Biochemist: The target is a cold-shock DNA-binding family protein from Nostocales, or possibly one domain of it: MQTPLQVTFRNVQSSATVESKIREYVEKLNKLYNRITSCRVVVDLPHRNQNKGKLYHVQIDLTVPQGELVINRNPSQNQSHTNLYVALHDAFDIAKRQLISHLDMQRKV

The starting binder is a nanobody: EVQLVESGGGLVQTGDSLRLSCAASGSISSKSIMAWFRQAPGKQRELVARVTSSGNTHYADFAKVRFTISRDTAKQTVYLQMSSLRPEDTAVYYCAVFSFTNDYWGQGTQVTVSS

Folding the sequences together gives this model.
Amino acid sequence: MQTPLQVTFRNVQSSATVESKIREYVEKLNKLYNRITSCRVVVDLPHRNQNKGKLYHVQIDLTVPQGELVINRNPSQNQSHTNLYVALHDAFDIAKRQLISHLDMQRKV
Amino acid sequence: EVQLVESGGGLVQTGDSLRLSCAASGSISSKSIMAWFRQAPGKQRELVARVTSSGNTHYADFAKVRFTISRDTAKQTVYLQMSSLRPEDTAVYYCAVFSFTNDYWGQGTQVTVSS
Repeated sequence: MQTPLQVTFRNVQSSATVESKIREYVEKLNKLYNRITSCRVVVDLPHRNQNKGKLYHVQIDLTVPQGELVINRNPSQNQSHTNLYVALHDAFDIAKRQLISHLDMQRKV
Repeated sequence: EVQLVESGGGLVQTGDSLRLSCAASGSISSKSIMAWFRQAPGKQRELVARVTSSGNTHYADFAKVRFTISRDTAKQTVYLQMSSLRPEDTAVYYCAVFSFTNDYWGQGTQVTVSS
């Protein structure tokens, strides 16, 4: 059973390979917690260069029964994010950490 | 480096109990989830149960009544108490740890339930 996933490319050519990689990350999160009801991912390449090169921005919005977890609402200045796959990895790593913290809290109390 | 060592598997008869344990060598981050998965021949690996560092648990439907997960934070060890075992519980049981830095998997321990 796959988690509903919507991927939006902004200022980046859409890519089935990138969408497939994003699907892999989402399924890894689903192993951790099978109550994610939807996932939205925005892949953006804003034309900002505060160091050198173009920096990808990956925003993730996870919907869970108690609300939403939003990852990377604001762009970062991480120089390794000139590589889209590094930006994806880092975004999903943050998402995993936030999901673990969410599950560890006693929210139903 | 974290390594997971499962123990407690074996061959048992229908109706028996088994207690699986999994100890982590090396330091696990302060917020982590420890879990048991199982994989029967020809089937996909499936969650049995998970427990958070604060003690919150979740069980797959087939495990809710007959299995109990517990965790000893000081020993970095997770347990699965399985009771009223059935032939359909036959599988390789895997320990997993989901931490902020990495996910870790054990090599698995075989549980075989004969009729």

Where do they meet?

Structural biologist: On a mostly helical face of the target, where L32, I100 and L103 form a hydrophobic patch bordered by the charged K96, R97 and D104. All three of the binder's CDR loops reach it, and I number each chain sequentially. The structures are computed, and every effect comes from comparing modelled interfaces, with nothing measured. Each step is judged against the incumbent, the best design so far.

Biochemist: Does F100A, in the binder's CDR3, improve on the starting design?

Structural biologist: No, predicted binding is on a par. The phenylalanine lies against the target's R97 and I100, while alanine reaches only R97. The ring seems to add little, but the starting design stays.

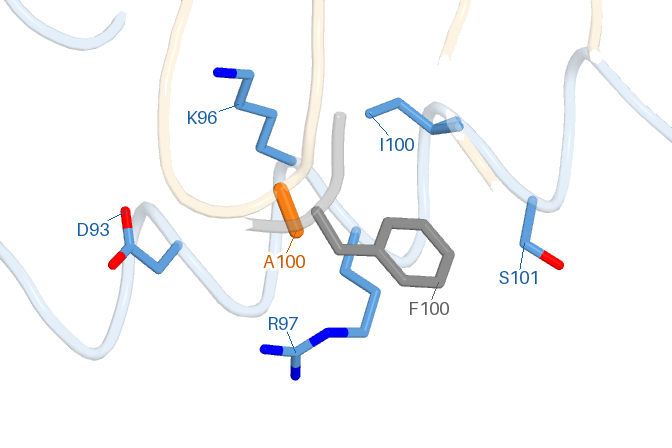
F100A beside the target's D93, K96, R97, I100 and S101, with the old side chain gray, the new one orange and target residues blue. Only one of the repeated predictions is pictured each time, with dashes for its possible hydrogen bonds; the text follows the consensus of the predictions, so the two can differ.

Biochemist: Could I33Y, in CDR1, boost binding?

Structural biologist: No, it likely reduces it. The isoleucine nestles among the target's L32, I100 and L103, and with tyrosine the model finds no reliable pose. The ring may be too large for that spot.

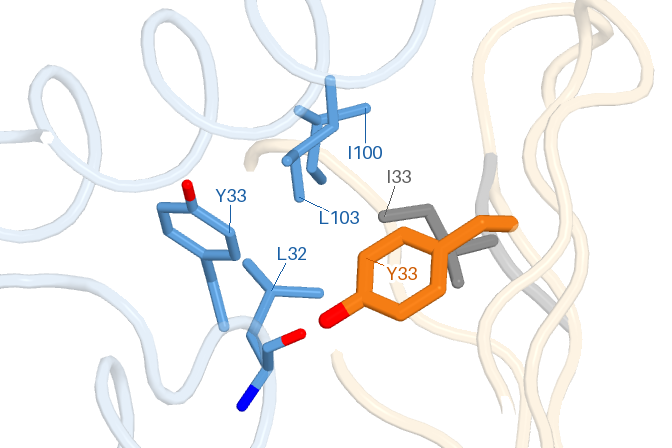
I33Y laid onto the earlier pose, with the target's L32, Y33, I100 and L103.

Biochemist: Suppose someone swaps in S99I, in CDR3. Is that an upgrade?

Structural biologist: No, a predicted downgrade. The serine's backbone hydrogen-bonds to the target's K96, and the variant cannot be placed with confidence. Isoleucine could offer the same backbone bond, so I suspect its branched side chain crowds the loop.

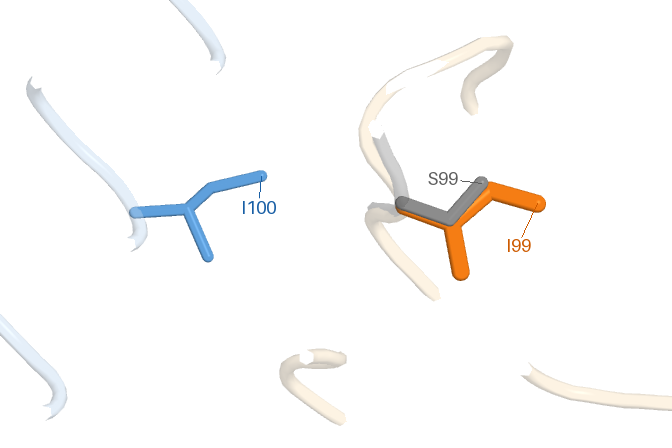
S99I with the target's I100.

Biochemist: Does S99Y do better than the incumbent?

Structural biologist: No, predicted binding declines. The arrangement that gives the bond to the target's K96 again becomes uncertain. Two different large side chains faring poorly suggests there is little room here.

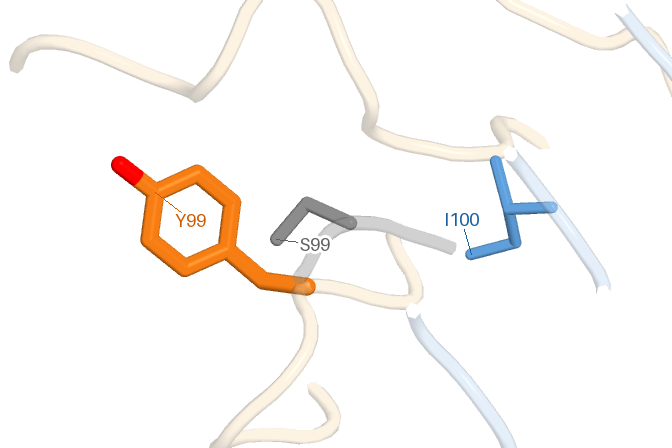
S99Y with the target's I100.

Biochemist: Could F100E strengthen binding?

Structural biologist: No, it likely weakens it. One might expect glutamate to pair with the target's R97, but no convincing complex emerges. The phenylalanine also touches the target's I100, and a charge may be costly beside that hydrophobic group.

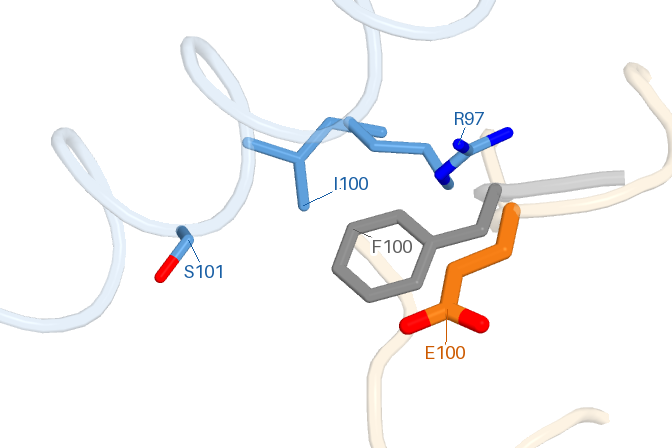
F100E with the target's R97, I100 and S101.

Biochemist: Would T52W, in CDR2, be an upgrade?

Structural biologist: No, a downgrade in the model. Threonine rests against the target's L103 and D104 and hydrogen-bonds to D104. Tryptophan leaves the docking uncertain, plausibly because it removes the hydroxyl and adds so much bulk.

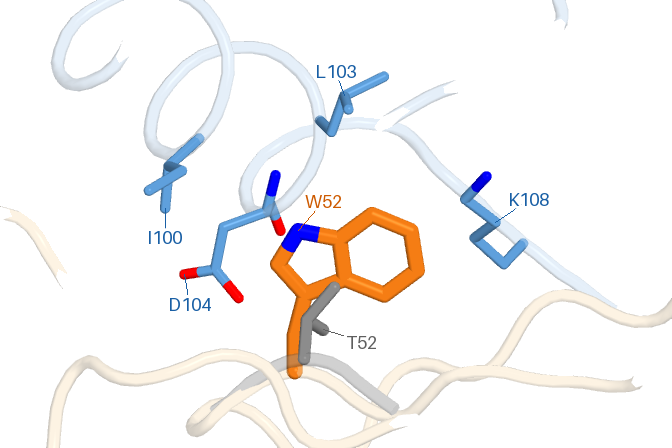
T52W with the target's I100, L103, D104 and K108.

Biochemist: Does F100D improve binding?

Structural biologist: No, it is predicted to decline. No dependable pose replaces the ring's contacts with the target's R97 and I100. Since alanine is tolerated and neither acid is, I suspect the negative charge more than the missing ring.

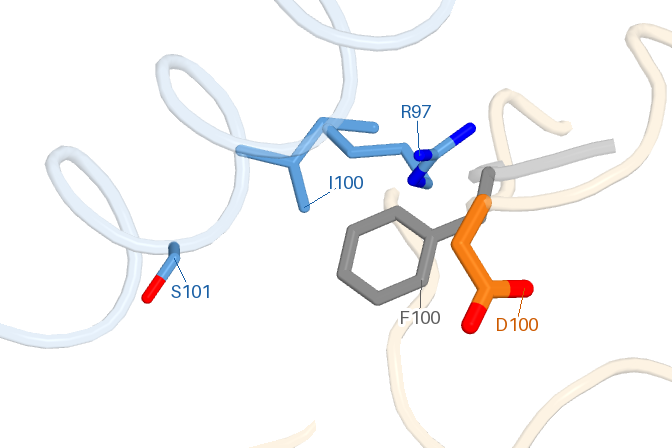
F100D with the target's R97, I100 and S101.

Biochemist: Could I33N give a boost?

Structural biologist: No, it likely lowers binding, and the pose is unresolved. Asparagine is close to isoleucine in size, but its polar amide is probably a poor partner for the target's L32, I100 and L103.

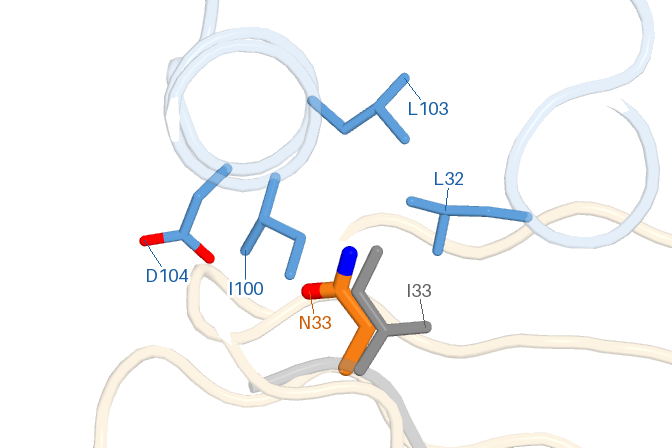
I33N laid onto the earlier pose, with the target's L32, I100, L103 and D104.

Biochemist: Suppose we take S53Y, in CDR2. An upgrade?

Structural biologist: Yes, a large predicted upgrade, and it becomes the incumbent. Serine hydrogen-bonds to the target's D104 through both backbone and side chain, whereas tyrosine lies against the target's I100 and D104. The binder's S54 and N56 lose bonds to the target's backbone, and N56 gains contact with the target's R107. Covering more of the hydrophobic patch apparently outweighs several hydrogen bonds.

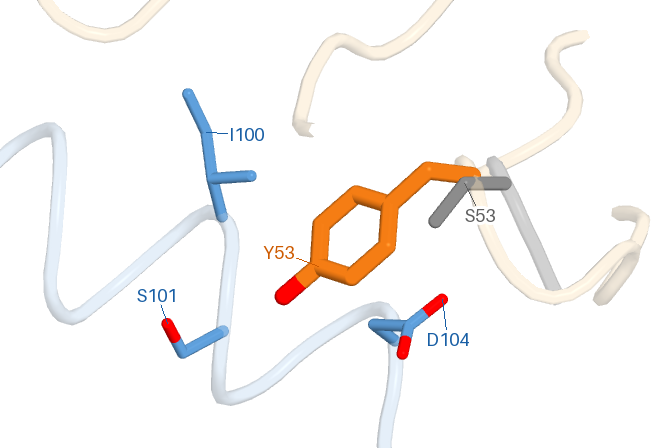
S53Y with the target's I100, S101 and D104.

Biochemist: Does I33V improve on that incumbent?

Structural biologist: Yes, predicted binding improves, so it is carried forward with S53Y. Valine keeps the target's L32 and I100 but lets go of L103. The binder's F98 now also touches the target's K31, and its N56 trades the target's R107 for a hydrogen bond to the backbone of Q106. A smaller group that is still hydrophobic may let the loops settle better, which would also fit the tyrosine and asparagine results.

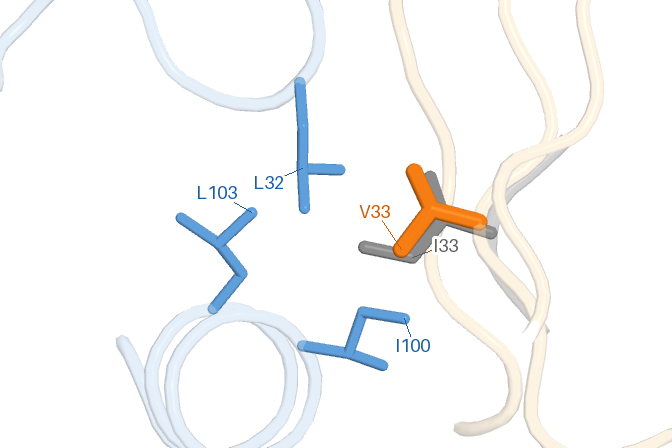
I33V with the target's L32, I100 and L103.

Biochemist: Could S54A, in CDR2, boost binding?

Structural biologist: No, it likely reduces it sharply. Alanine keeps the backbone bond to the target's D104 but loses the side-chain one, and the binder's Y53 comes away from the target's I100 and D104. The hydroxyl seems to hold the loop where the tyrosine can pack.

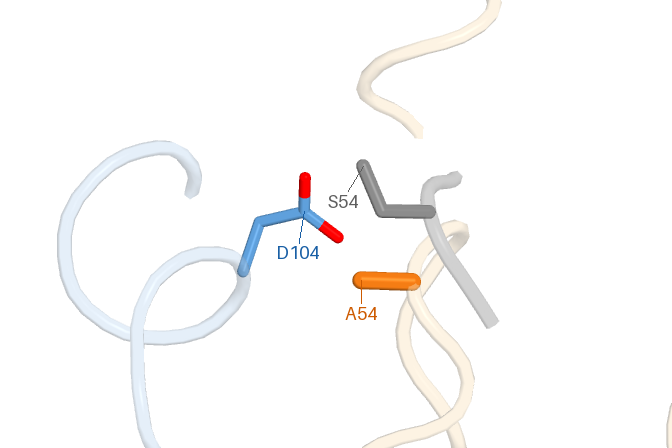
S54A with the target's D104.

Biochemist: Would N56S, in the same loop, be an upgrade?

Structural biologist: No, more of a wash in the prediction. Asparagine hydrogen-bonds to the backbone of the target's Q106. Serine does too, and adds a bond to the backbone of L103 and contact with D104. Those extras bring no evident gain, so the incumbent stands.

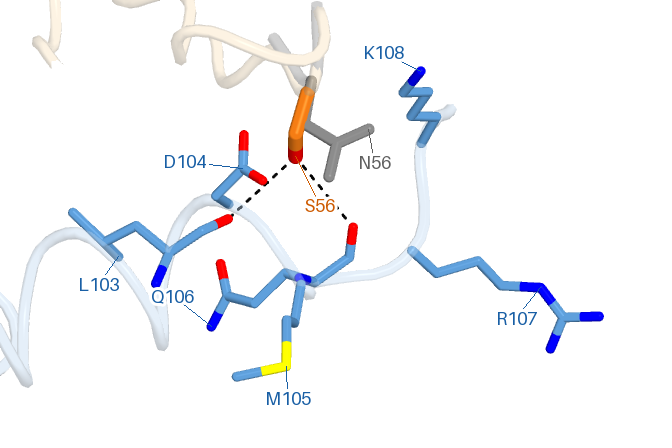
N56S with the target's L103, D104, M105, Q106, R107 and K108.

Biochemist: Is binding any better with F100L?

Structural biologist: No, it is computed to be on a par, and the incumbent is unchanged. Like alanine, leucine keeps the target's R97 and gives up I100. That again suggests an aromatic ring is optional here.

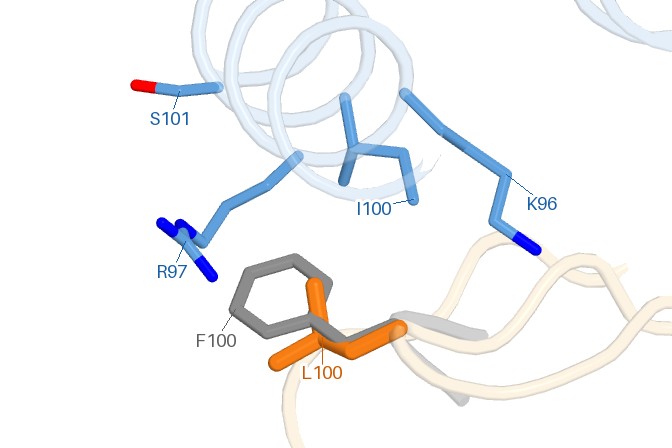
F100L with the target's K96, R97, I100 and S101.

Biochemist: Could R50K, in CDR2, tighten binding?

Structural biologist: No, it likely weakens it greatly. Arginine lies against the target's L103, and with lysine the model cannot settle on a pose. The charge is the same, so arginine's reach or flat guanidinium group may matter, though that contact hardly explains so large a drop.

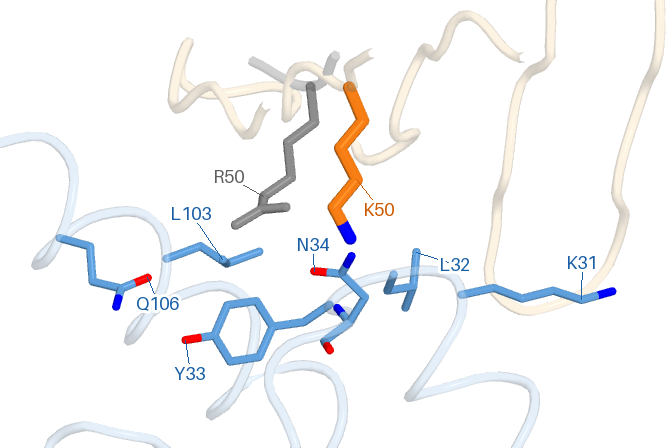
R50K with the target's K31, L32, Y33, N34, L103 and Q106.

Biochemist: Suppose someone tries N102T, in CDR3. Is that an upgrade?

Structural biologist: No, a predicted wash, and it is not kept. Both residues only graze the target's K96, so the position probably has little influence.

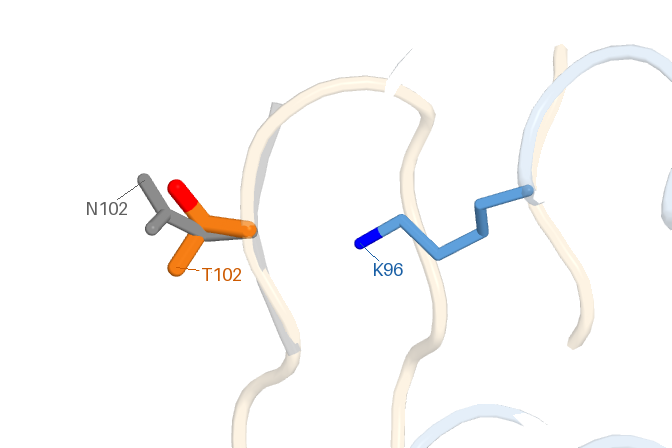
N102T with the target's K96.

Biochemist: Does the reversion Y53S improve on the incumbent?

Structural biologist: No, predicted binding declines. The serine's backbone bonds to the target's D104, and the binder's S54 regains its bond to that residue's backbone, but the ring's contacts with the target's I100 and D104 are gone. Tyrosine is thus favored with either isoleucine or valine at binder position 33.

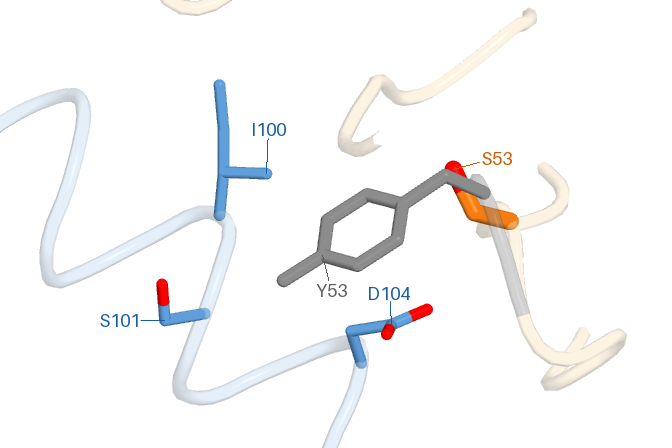
Y53S with the target's I100, S101 and D104.

Biochemist: Could F100P boost binding?

Structural biologist: Yes, it likely does, and it becomes the incumbent. Proline keeps the target's R97 and loses I100, just as alanine and leucine do, so the contacts don't explain the gain. It may stiffen CDR3 in a useful shape.

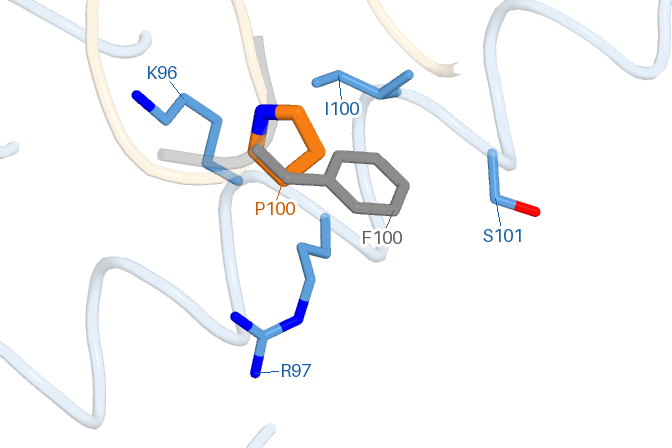
F100P with the target's K96, R97, I100 and S101.

Biochemist: Which design comes out best overall?

Structural biologist: The one carrying the substitutions I33V, S53Y and F100P: EVQLVESGGGLVQTGDSLRLSCAASGSISSKSVMAWFRQAPGKQRELVARVTYSGNTHYADFAKVRFTISRDTAKQTVYLQMSSLRPEDTAVYYCAVFSPTNDYWGQGTQVTVSS

It is predicted to bind far better than the start, although its modelled interface is only moderately confident.

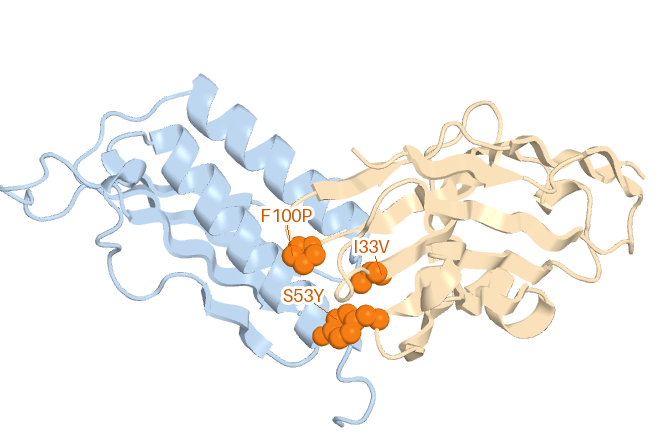
The whole final complex, with the target pale blue, the binder pale orange and side chains that differ from the start as orange spheres.

Biochemist: So what does this target want from a binder?

Structural biologist: The predictions favor covering its hydrophobic patch while satisfying the charges around it. That means a compact hydrophobic residue, valine, at binder position 33 against the target's L32 and I100, tyrosine at 53 over I100 and D104, and arginine at 50 against L103. The target's D104 is best served by small hydroxyl-bearing side chains, the binder's T52 and S54.

In CDR3, they favor a small residue at 99, whose backbone bonds to the target's K96, and an uncharged one at 100 beside the target's R97, preferably proline. The binder's D103 forms a salt bridge with the target's K96, its F98 meets the target's K31 and L32, and its framework W105 also touches that K31, though none of these is tested by substitution. Binder positions 56 and 102 tolerate the modest changes tried.

The predictions argue against bulky side chains at binder positions 33, 52 and 99, a polar one at 33, acids at 100, lysine at 50, and losing the hydroxyl at 54.